Biochemist: The target is the HAF family extracellular repeat from Kibdelosporangium aridum.

Target sequence: MITGTVQQGSVSYAVRWERNGSITKLDALPGGQSAEGTEINDTGMIVGWSLDAGGESRPVRWAADGSVTDLGVLRGHVWGYAEAVSNNGMAVGRSIGTNVRGVRWSR

Starting minibinder sequence: MTYLITFRLDDRILRFIASPDDDEIILLESRPNDGDRWVHRIVRVRGDRFLVDGEPPSPELASLLRGVRAFVRQ

Predicted complex (target, then binder):
């Protein structure tokens, strides 16, 4: 399985190339106009980012069934990006506000 | 109408420019340590098969091309 991005006009979204050769669309957060998958693990879990309805970049995780979860940012921060995921589902990335901090999200 | 589909596969980046109504797919390939060099290939759809710059693709690339074409046509 590998993750990718589709751009269609001004919109982008994450996809997964499945073991059976099909490509599955992964939805952005509700109201989000764009998203990107950054890394996939062996169970098909993908991490990356998605805009929310307010246009802010949120760190997200897509489960194997395609459901999206906003991972959240540090208190007082506004943007985040999930950048790597382990096979046990731990994610790491960045939380961004007046500073930039490395962060970890548990499963 | 026109889809730009990008996959990172190991140390390569593959980009497909495809449309549901077009039998031509543009394939761009880049490798690390090759600067910003992109290999540009023309994919022709012939029924259920593909020709990449006039030659059959590898089984893996053929599988991905089938996925891409099915995705853009749904």

Structural biologist: All the structures and outcomes we discuss are computed predictions, unverified by measurement.

Biochemist: The first design changes the binder's I to V at position 5 and F to W at position 71. On strand 1, I5 touches target V6; on the helix, F71 touches target V6, Y13, V15 and I23. Would it bind better or worse than the start?

Structural biologist: Worse, by prediction, so the start remains the running best. Valine still meets target V6, while tryptophan trades target Y13 for K25. A shorter strand residue and a bulkier ring may fit this hydrophobic patch less snugly.

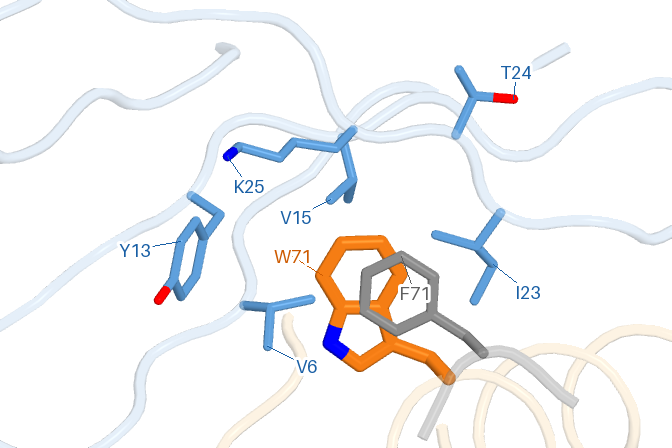
F to W at binder position 71, old side chain gray and new orange, with target V6, Y13, V15, I23 and K25 in blue. Here and below, any dashes link polar atoms that lie close in one sampled model; the text counts only contacts that most of the models share.

Biochemist: Next come Y to R at position 3 and E to W at position 60. Strand residue Y3 rests on target Q8, and helix residue E60 grazes target W17. Does this leave binding intact?

Structural biologist: Yes, and predicted binding improves, making this the running best. R3 lies against target V6 and Q8 and hydrogen-bonds to Q8, while W60 settles against target W17. The polar bond, the aromatic packing or both could be responsible.

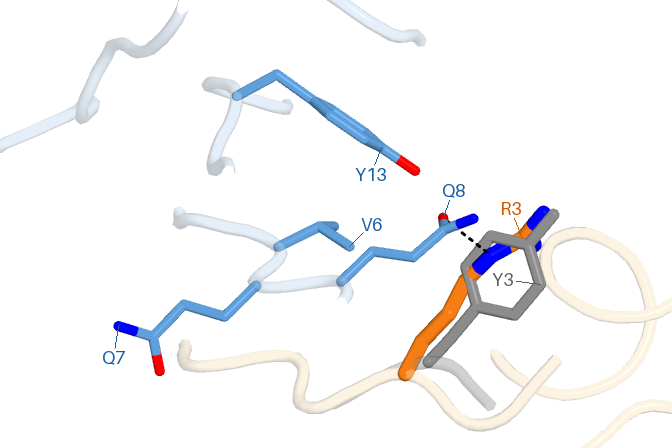
Y to R at binder position 3, with target V6, Q7, Q8 and Y13.

Biochemist: Take F to A at position 7 and L to T at position 64. Strand residue F7 contacts target I2, T3, G4, V15, W17 and I23; helix residue L64 also meets W17. True or false: binding weakens.

Structural biologist: True, it is predicted to become far weaker, with no reliable bound arrangement. Alanine removes a broadly engaged ring and threonine is smaller and more polar than leucine, so together they probably hollow out the hydrophobic interface.

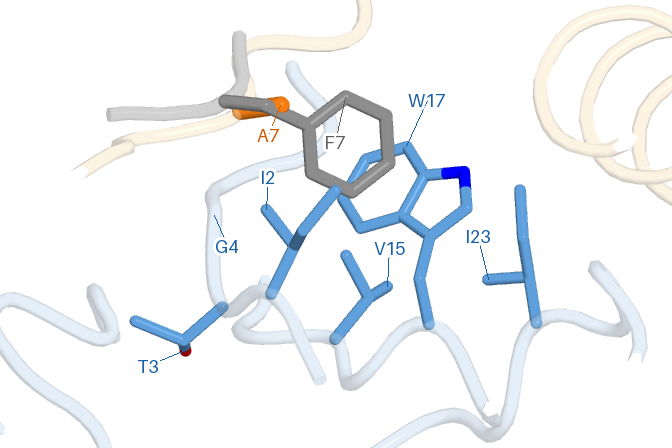
F to A at binder position 7, with target I2, T3, G4, V15, W17 and I23.

Biochemist: Consider L to E at position 4 and W to D at position 60. Binder L4 meets target Q7 through packing and a backbone hydrogen bond, and W60 leans on target W17. Is affinity likely to rise or fall?

Structural biologist: Likely to fall steeply, and the binder's placement becomes uncertain. Aspartate cannot reproduce tryptophan's broad surface. Glutamate could keep the backbone bond, but may favor a strand less than leucine does.

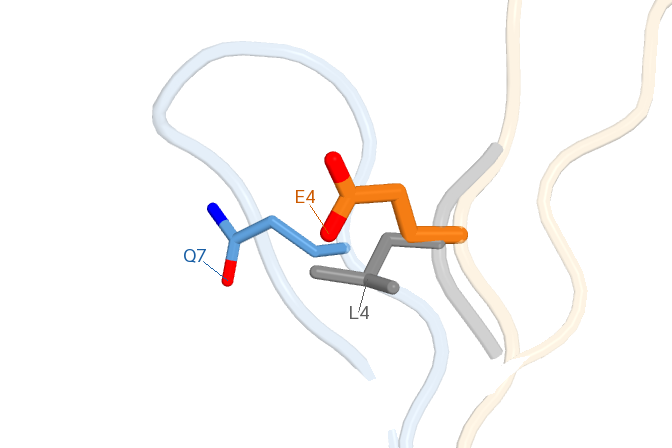
L to E at binder position 4, with target Q7.

Biochemist: What about R to Y at position 3 and F to L at position 7? Binder R3 engages target V6 and Q8, and F7 occupies the patch around target V15. Better or worse than the running best?

Structural biologist: Far worse in the predictions, with no dependable contacts to inspect. Tyrosine was compatible with docking in the starting design, so suspicion falls on leucine lacking phenylalanine's flat face, though the substitutions are not separated.

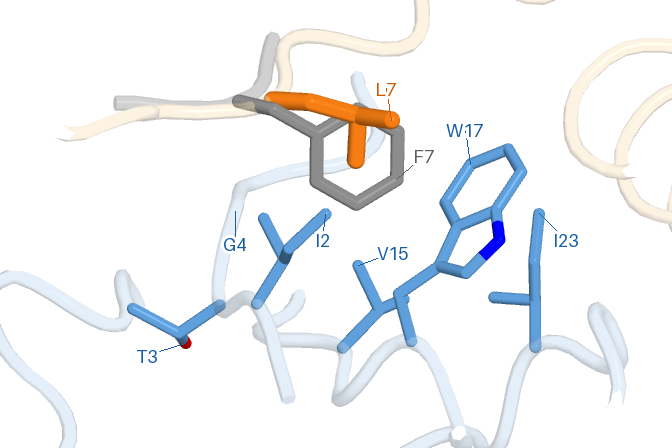
F to L at binder position 7, with target I2, T3, G4, V15, W17 and I23.

Biochemist: Another design pairs R to Y at position 3, beside target V6 and Q8, with F to D at position 71, where the ring touches target V6, Y13 and I23. Does binding survive intact?

Structural biologist: No, modelled binding is severely impaired, and no convincing complex emerges. Burying a carboxylate against nonpolar side chains is probably costly, and losing arginine's hydrogen bond may add to that.

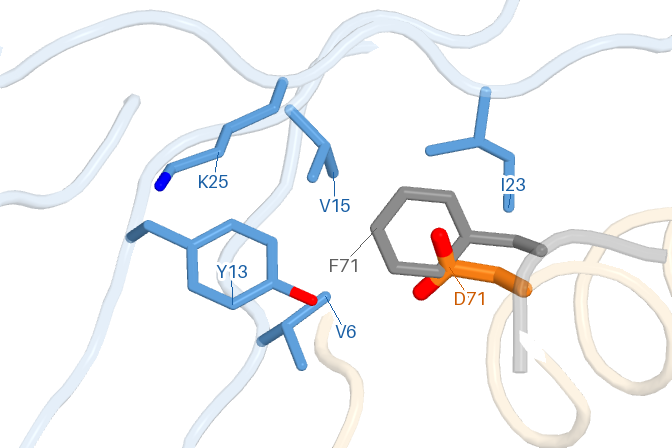
F to D at binder position 71, with target V6, Y13, V15, I23 and K25.

Biochemist: Now N to V at position 33 and V to I at position 68. Loop residue N33 has no consistent target contact, and helix residue V68 only brushes target I23. True or false: this makes a weaker binder.

Structural biologist: False, it is predicted to be stronger, and both substitutions carry forward. I68 now rests against target I23, while V33 still has no stable partner on the target. Isoleucine's extra carbon plausibly closes a gap, although an indirect contribution from the loop remains possible.

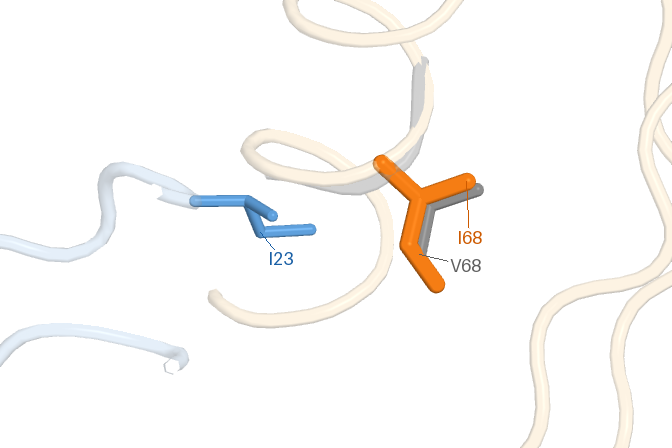
V to I at binder position 68, with target I23.

Biochemist: Assess F to M at position 7 with L to E at position 64. Binder F7 spans the patch from target I2 to I23, and L64 adjoins target W17. Gain or loss of affinity?

Structural biologist: Likely a large loss, with the docking unresolved. Methionine is hydrophobic but flexible and may replace a rigid ring poorly, while glutamate brings charge to a spot that held a nonpolar contact.

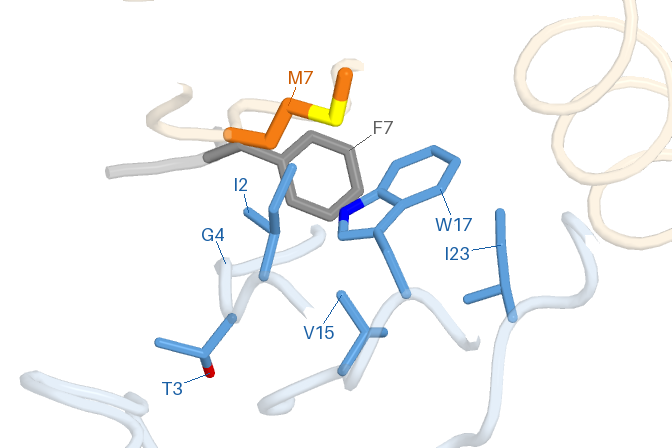
F to M at binder position 7, with target I2, T3, G4, V15, W17 and I23.

Biochemist: Along strand 1, take T to E at position 6 and L to M at position 9. T6 pairs its backbone with target T5, and L9 only skims target I2. Would this bind better or worse?

Structural biologist: Far worse, as computed. Yet E6 keeps the backbone bond and M9 packs against target I2, so the contacts don't explain it. Threonine's greater preference for strands might matter.

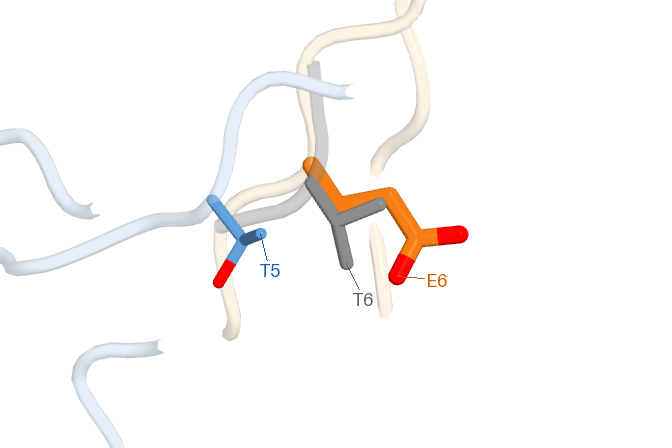
T to E at binder position 6, with target T5.

Biochemist: Then R to Q at position 8 and F to L at position 71. Strand residue R8 has a backbone hydrogen bond with target T3 and a salt bridge with target E36; F71 touches target Y13 and I23. Is binding preserved?

Structural biologist: No, it is expected to suffer badly. Binder Q8 loses both bonds and merely grazes T3. L71 meets target V6 and I23 but misses Y13, and binder I68 loses its contact with I23. Both strand and helix seem to loosen their hold.

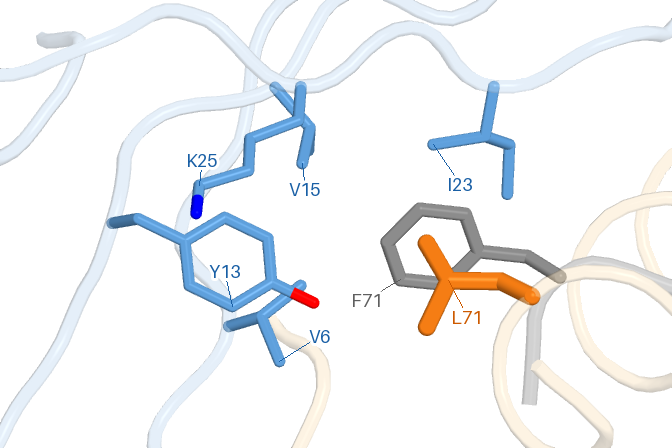
F to L at binder position 71, with target V6, Y13, V15, I23 and K25.

Biochemist: Suppose R to K at position 8, which bonds to target T3 and E36, comes with L to F at position 64, against target W17. True or false: binding gets weaker.

Structural biologist: True, much weaker by prediction, and the binder finds no trustworthy position. Lysine keeps the charge but lacks arginine's forked hydrogen-bonding group, and phenylalanine may crowd W17. Shape could matter at either site.

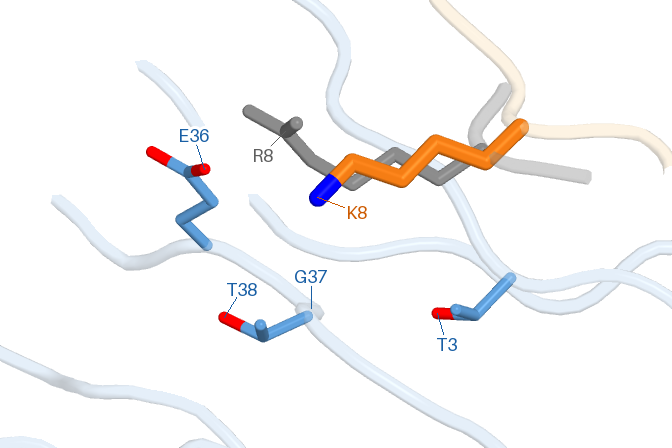
R to K at binder position 8, with target T3, E36, G37 and T38.

Biochemist: Assess R to I at position 8 with I to D at position 68. Binder R8 engages target T3 and E36, and I68 sits against target I23. Which way does affinity go?

Structural biologist: Likely far down, with no well-defined complex. Isoleucine cannot form a salt bridge, and aspartate would face a hydrocarbon side chain with a charge. Either could account for the drop.

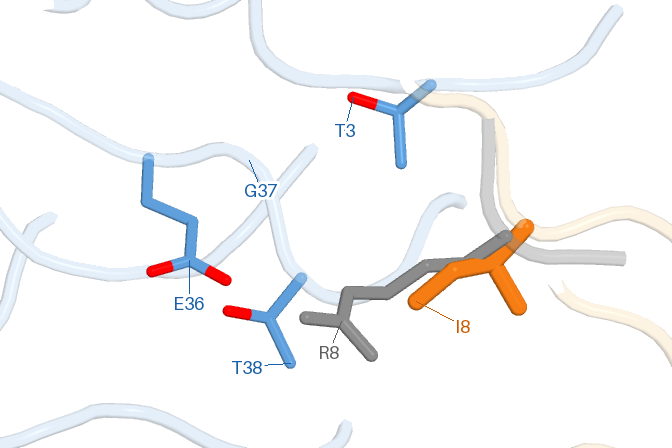
R to I at binder position 8, overlaid on the earlier design's pose, with target T3, E36, G37 and T38.

Biochemist: Next are M to S at position 1 and I to T at position 42. Terminal M1 lies against target Q8, while I42, on strand 4, has no lasting target contact. Better or worse than the running best?

Structural biologist: Better, the predictions say, and it becomes the running best. S1 hydrogen-bonds to target Q8, and T42 remains without a regular contact. A small hydroxyl may suit glutamine's amide better than methionine does, though position 42 could contribute. The gain comes despite binder F7 losing contact with target W17 and I23.

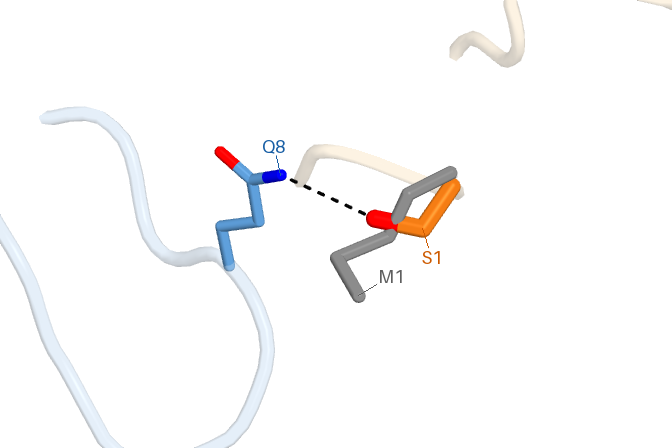
M to S at binder position 1, with target Q8.

Biochemist: Take I to Y at position 5 and L to I at position 64. Binder I5 touches target V6, and L64 touches target W17. Do these leave binding intact?

Structural biologist: No, predicted binding deteriorates sharply, leaving no reliable view of the contacts. Tyrosine may be too large beside V6, and isoleucine branches near the backbone, which suits a helix less well than leucine's shape.

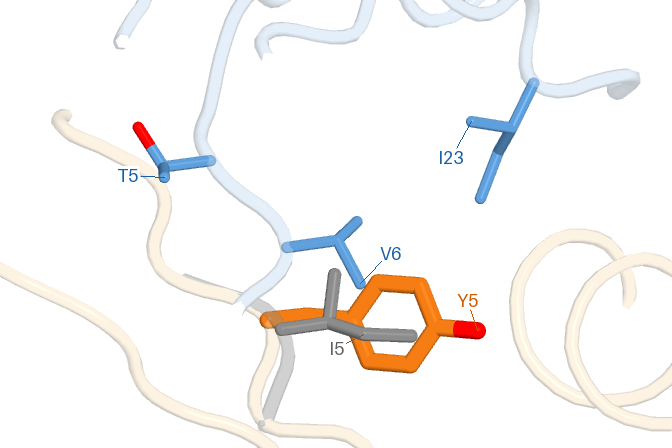
I to Y at binder position 5, with target T5, V6 and I23.

Biochemist: Now S to L at position 1 and I to M at position 5. Binder S1 hydrogen-bonds to target Q8, and I5 rests on target V6. True or false: the binder becomes weaker.

Structural biologist: True, according to the model. L1 touches Q8 without the hydrogen bond, and M5 still meets V6. Binder R8 gains contact with target T38, while F7 loses target T3. The missing bond or methionine's flexibility may explain the decline.

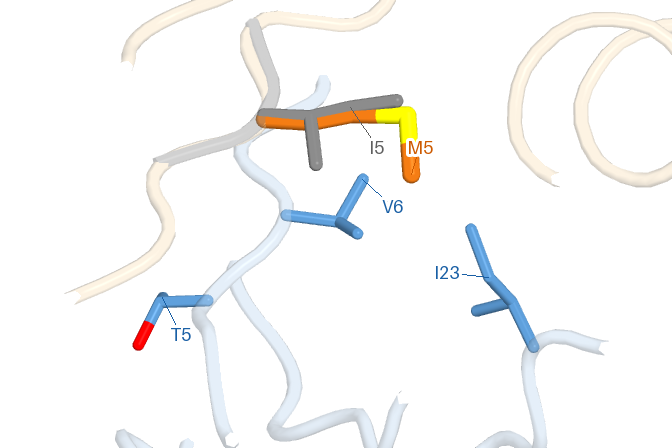
I to M at binder position 5, with target T5, V6 and I23.

Biochemist: Assess S to M at position 1 with F to Y at position 71. Binder S1 bonds to target Q8, and F71 lies against target Y13 and I23. Is affinity gained or lost?

Structural biologist: Likely lost, by a wide margin. M1 touches Q8 without bonding. However, Y71 keeps both partners and adds a hydrogen bond to Y13, and binder F7 regains target W17 and I23, so the contacts hardly explain so large a loss. Stripping water from tyrosine's hydroxyl may cost more than its bond repays.

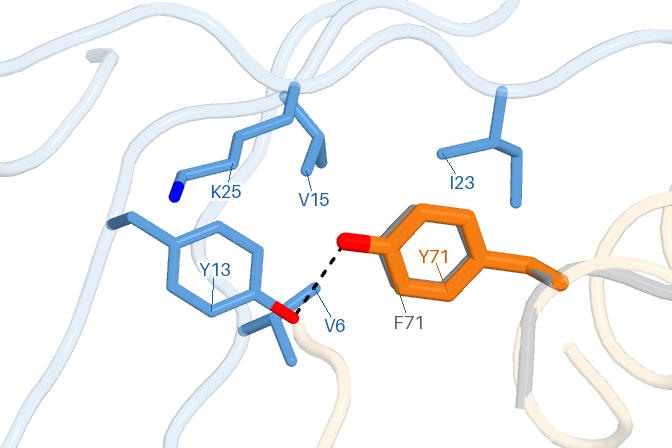
F to Y at binder position 71, with target V6, Y13, V15, I23 and K25.

Biochemist: What of L to F at position 4 and F to K at position 71? Binder L4 pairs its backbone with target Q7, and F71 contacts target Y13 and I23. Better or worse?

Structural biologist: Predicted to be far worse, without a credible docked structure. Lysine probably makes a poor partner for that nonpolar surface, and the effect of a ring at position 4 cannot be separated from it.

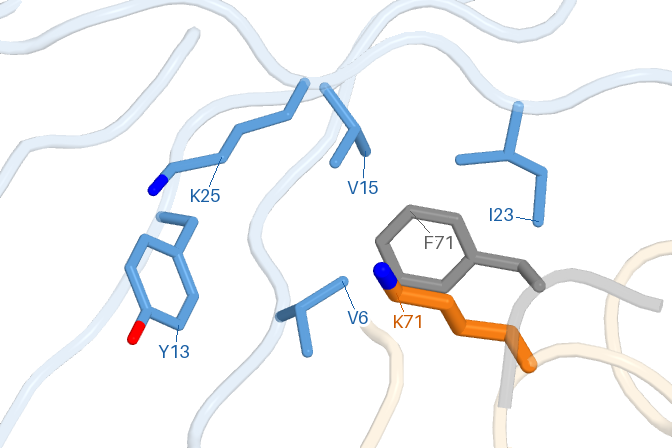
F to K at binder position 71, with target V6, Y13, V15, I23 and K25.

Biochemist: Consider I to T at position 5 and T to L at position 6. Binder I5 leans on target V6, and T6 shares a backbone hydrogen bond with target T5. Does binding hold up?

Structural biologist: No, computed binding is greatly impaired, and where the binder sits is unclear. Threonine reduces the hydrophobic surface facing V6, while leucine at position 6 gives up the branching near the backbone that favors strands. Both could undermine the pairing.

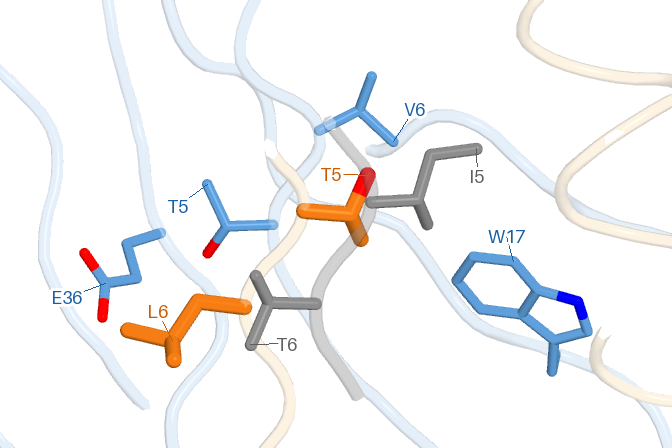
I to T at binder position 5 and T to L at position 6, with target T5, V6, W17 and E36.

Biochemist: Take R to G at position 3 and F to E at position 71. Binder R3 touches target V6 and Q8, and F71 touches target Y13 and I23. True or false: this weakens binding.

Structural biologist: True, it is expected to be far weaker, with no settled binding mode. Glycine removes the side chain and may make the strand floppy, while glutamate puts charge where an aromatic ring packed.

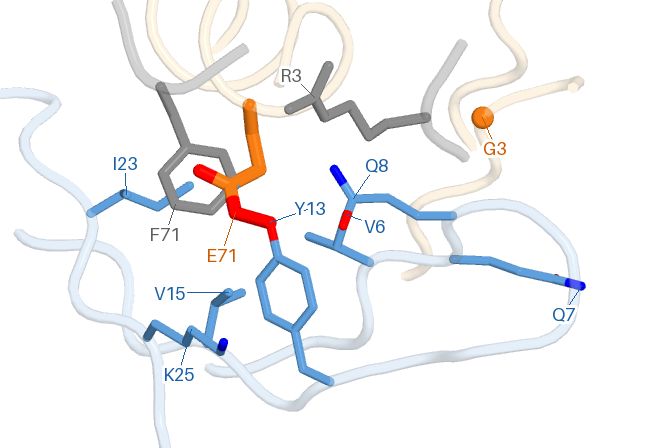
R to G at binder position 3 and F to E at position 71, with target V6, Q8, Y13 and I23.

Biochemist: Which design is best overall?

Structural biologist: The one carrying M to S at position 1, Y to R at position 3, N to V at position 33, I to T at position 42, E to W at position 60 and V to I at position 68. Its predicted binding is far better than the start's, and its interface is modelled with confidence.

Its sequence: STRLITFRLDDRILRFIASPDDDEIILLESRPVDGDRWVHRTVRVRGDRFLVDGEPPSPWLASLLRGIRAFVRQ

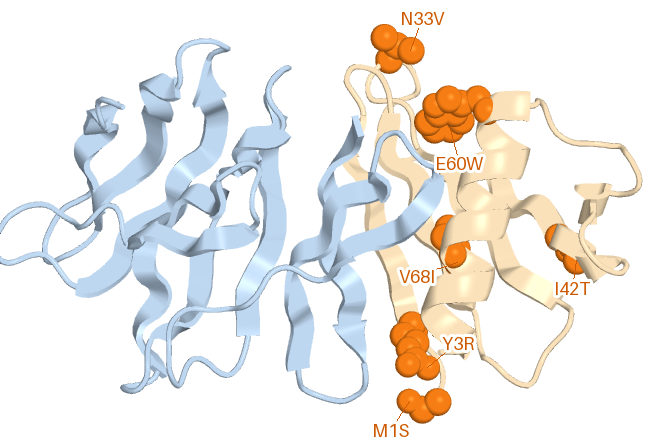
The whole final complex, with the target pale blue, the binder pale orange and side chains that differ from the start as orange spheres.

Biochemist: So what does this target want from a binder?

Structural biologist: The predictions favor a strand that pairs with the target's own, backed by a helix covering the adjacent hydrophobic surface. Binder L4 and T6 make backbone bonds to target Q7 and T5. Binder I5 meets target V6, L9 meets target I2, and F7 spreads its ring over target I2, T3, G4 and V15. Polar S1 and R3 suit the area around target Q8. Arginine is favored at position 8, although its salt bridge is not a steady feature of the final model.

On the helix, the predictions favor W60 and L64 against target W17, with binder S63 alongside, I68 against target I23, and F71 against target Y13 and I23.

They disfavor charge at positions 64, 68 and 71, an acidic residue at 60, and replacing I5, T6 or either interface phenylalanine, even with something similar. Since the substitutions came in pairs, each individual preference is an inference. The pattern is to preserve the hydrophobic center and add close packing and hydrogen bonds around its edges.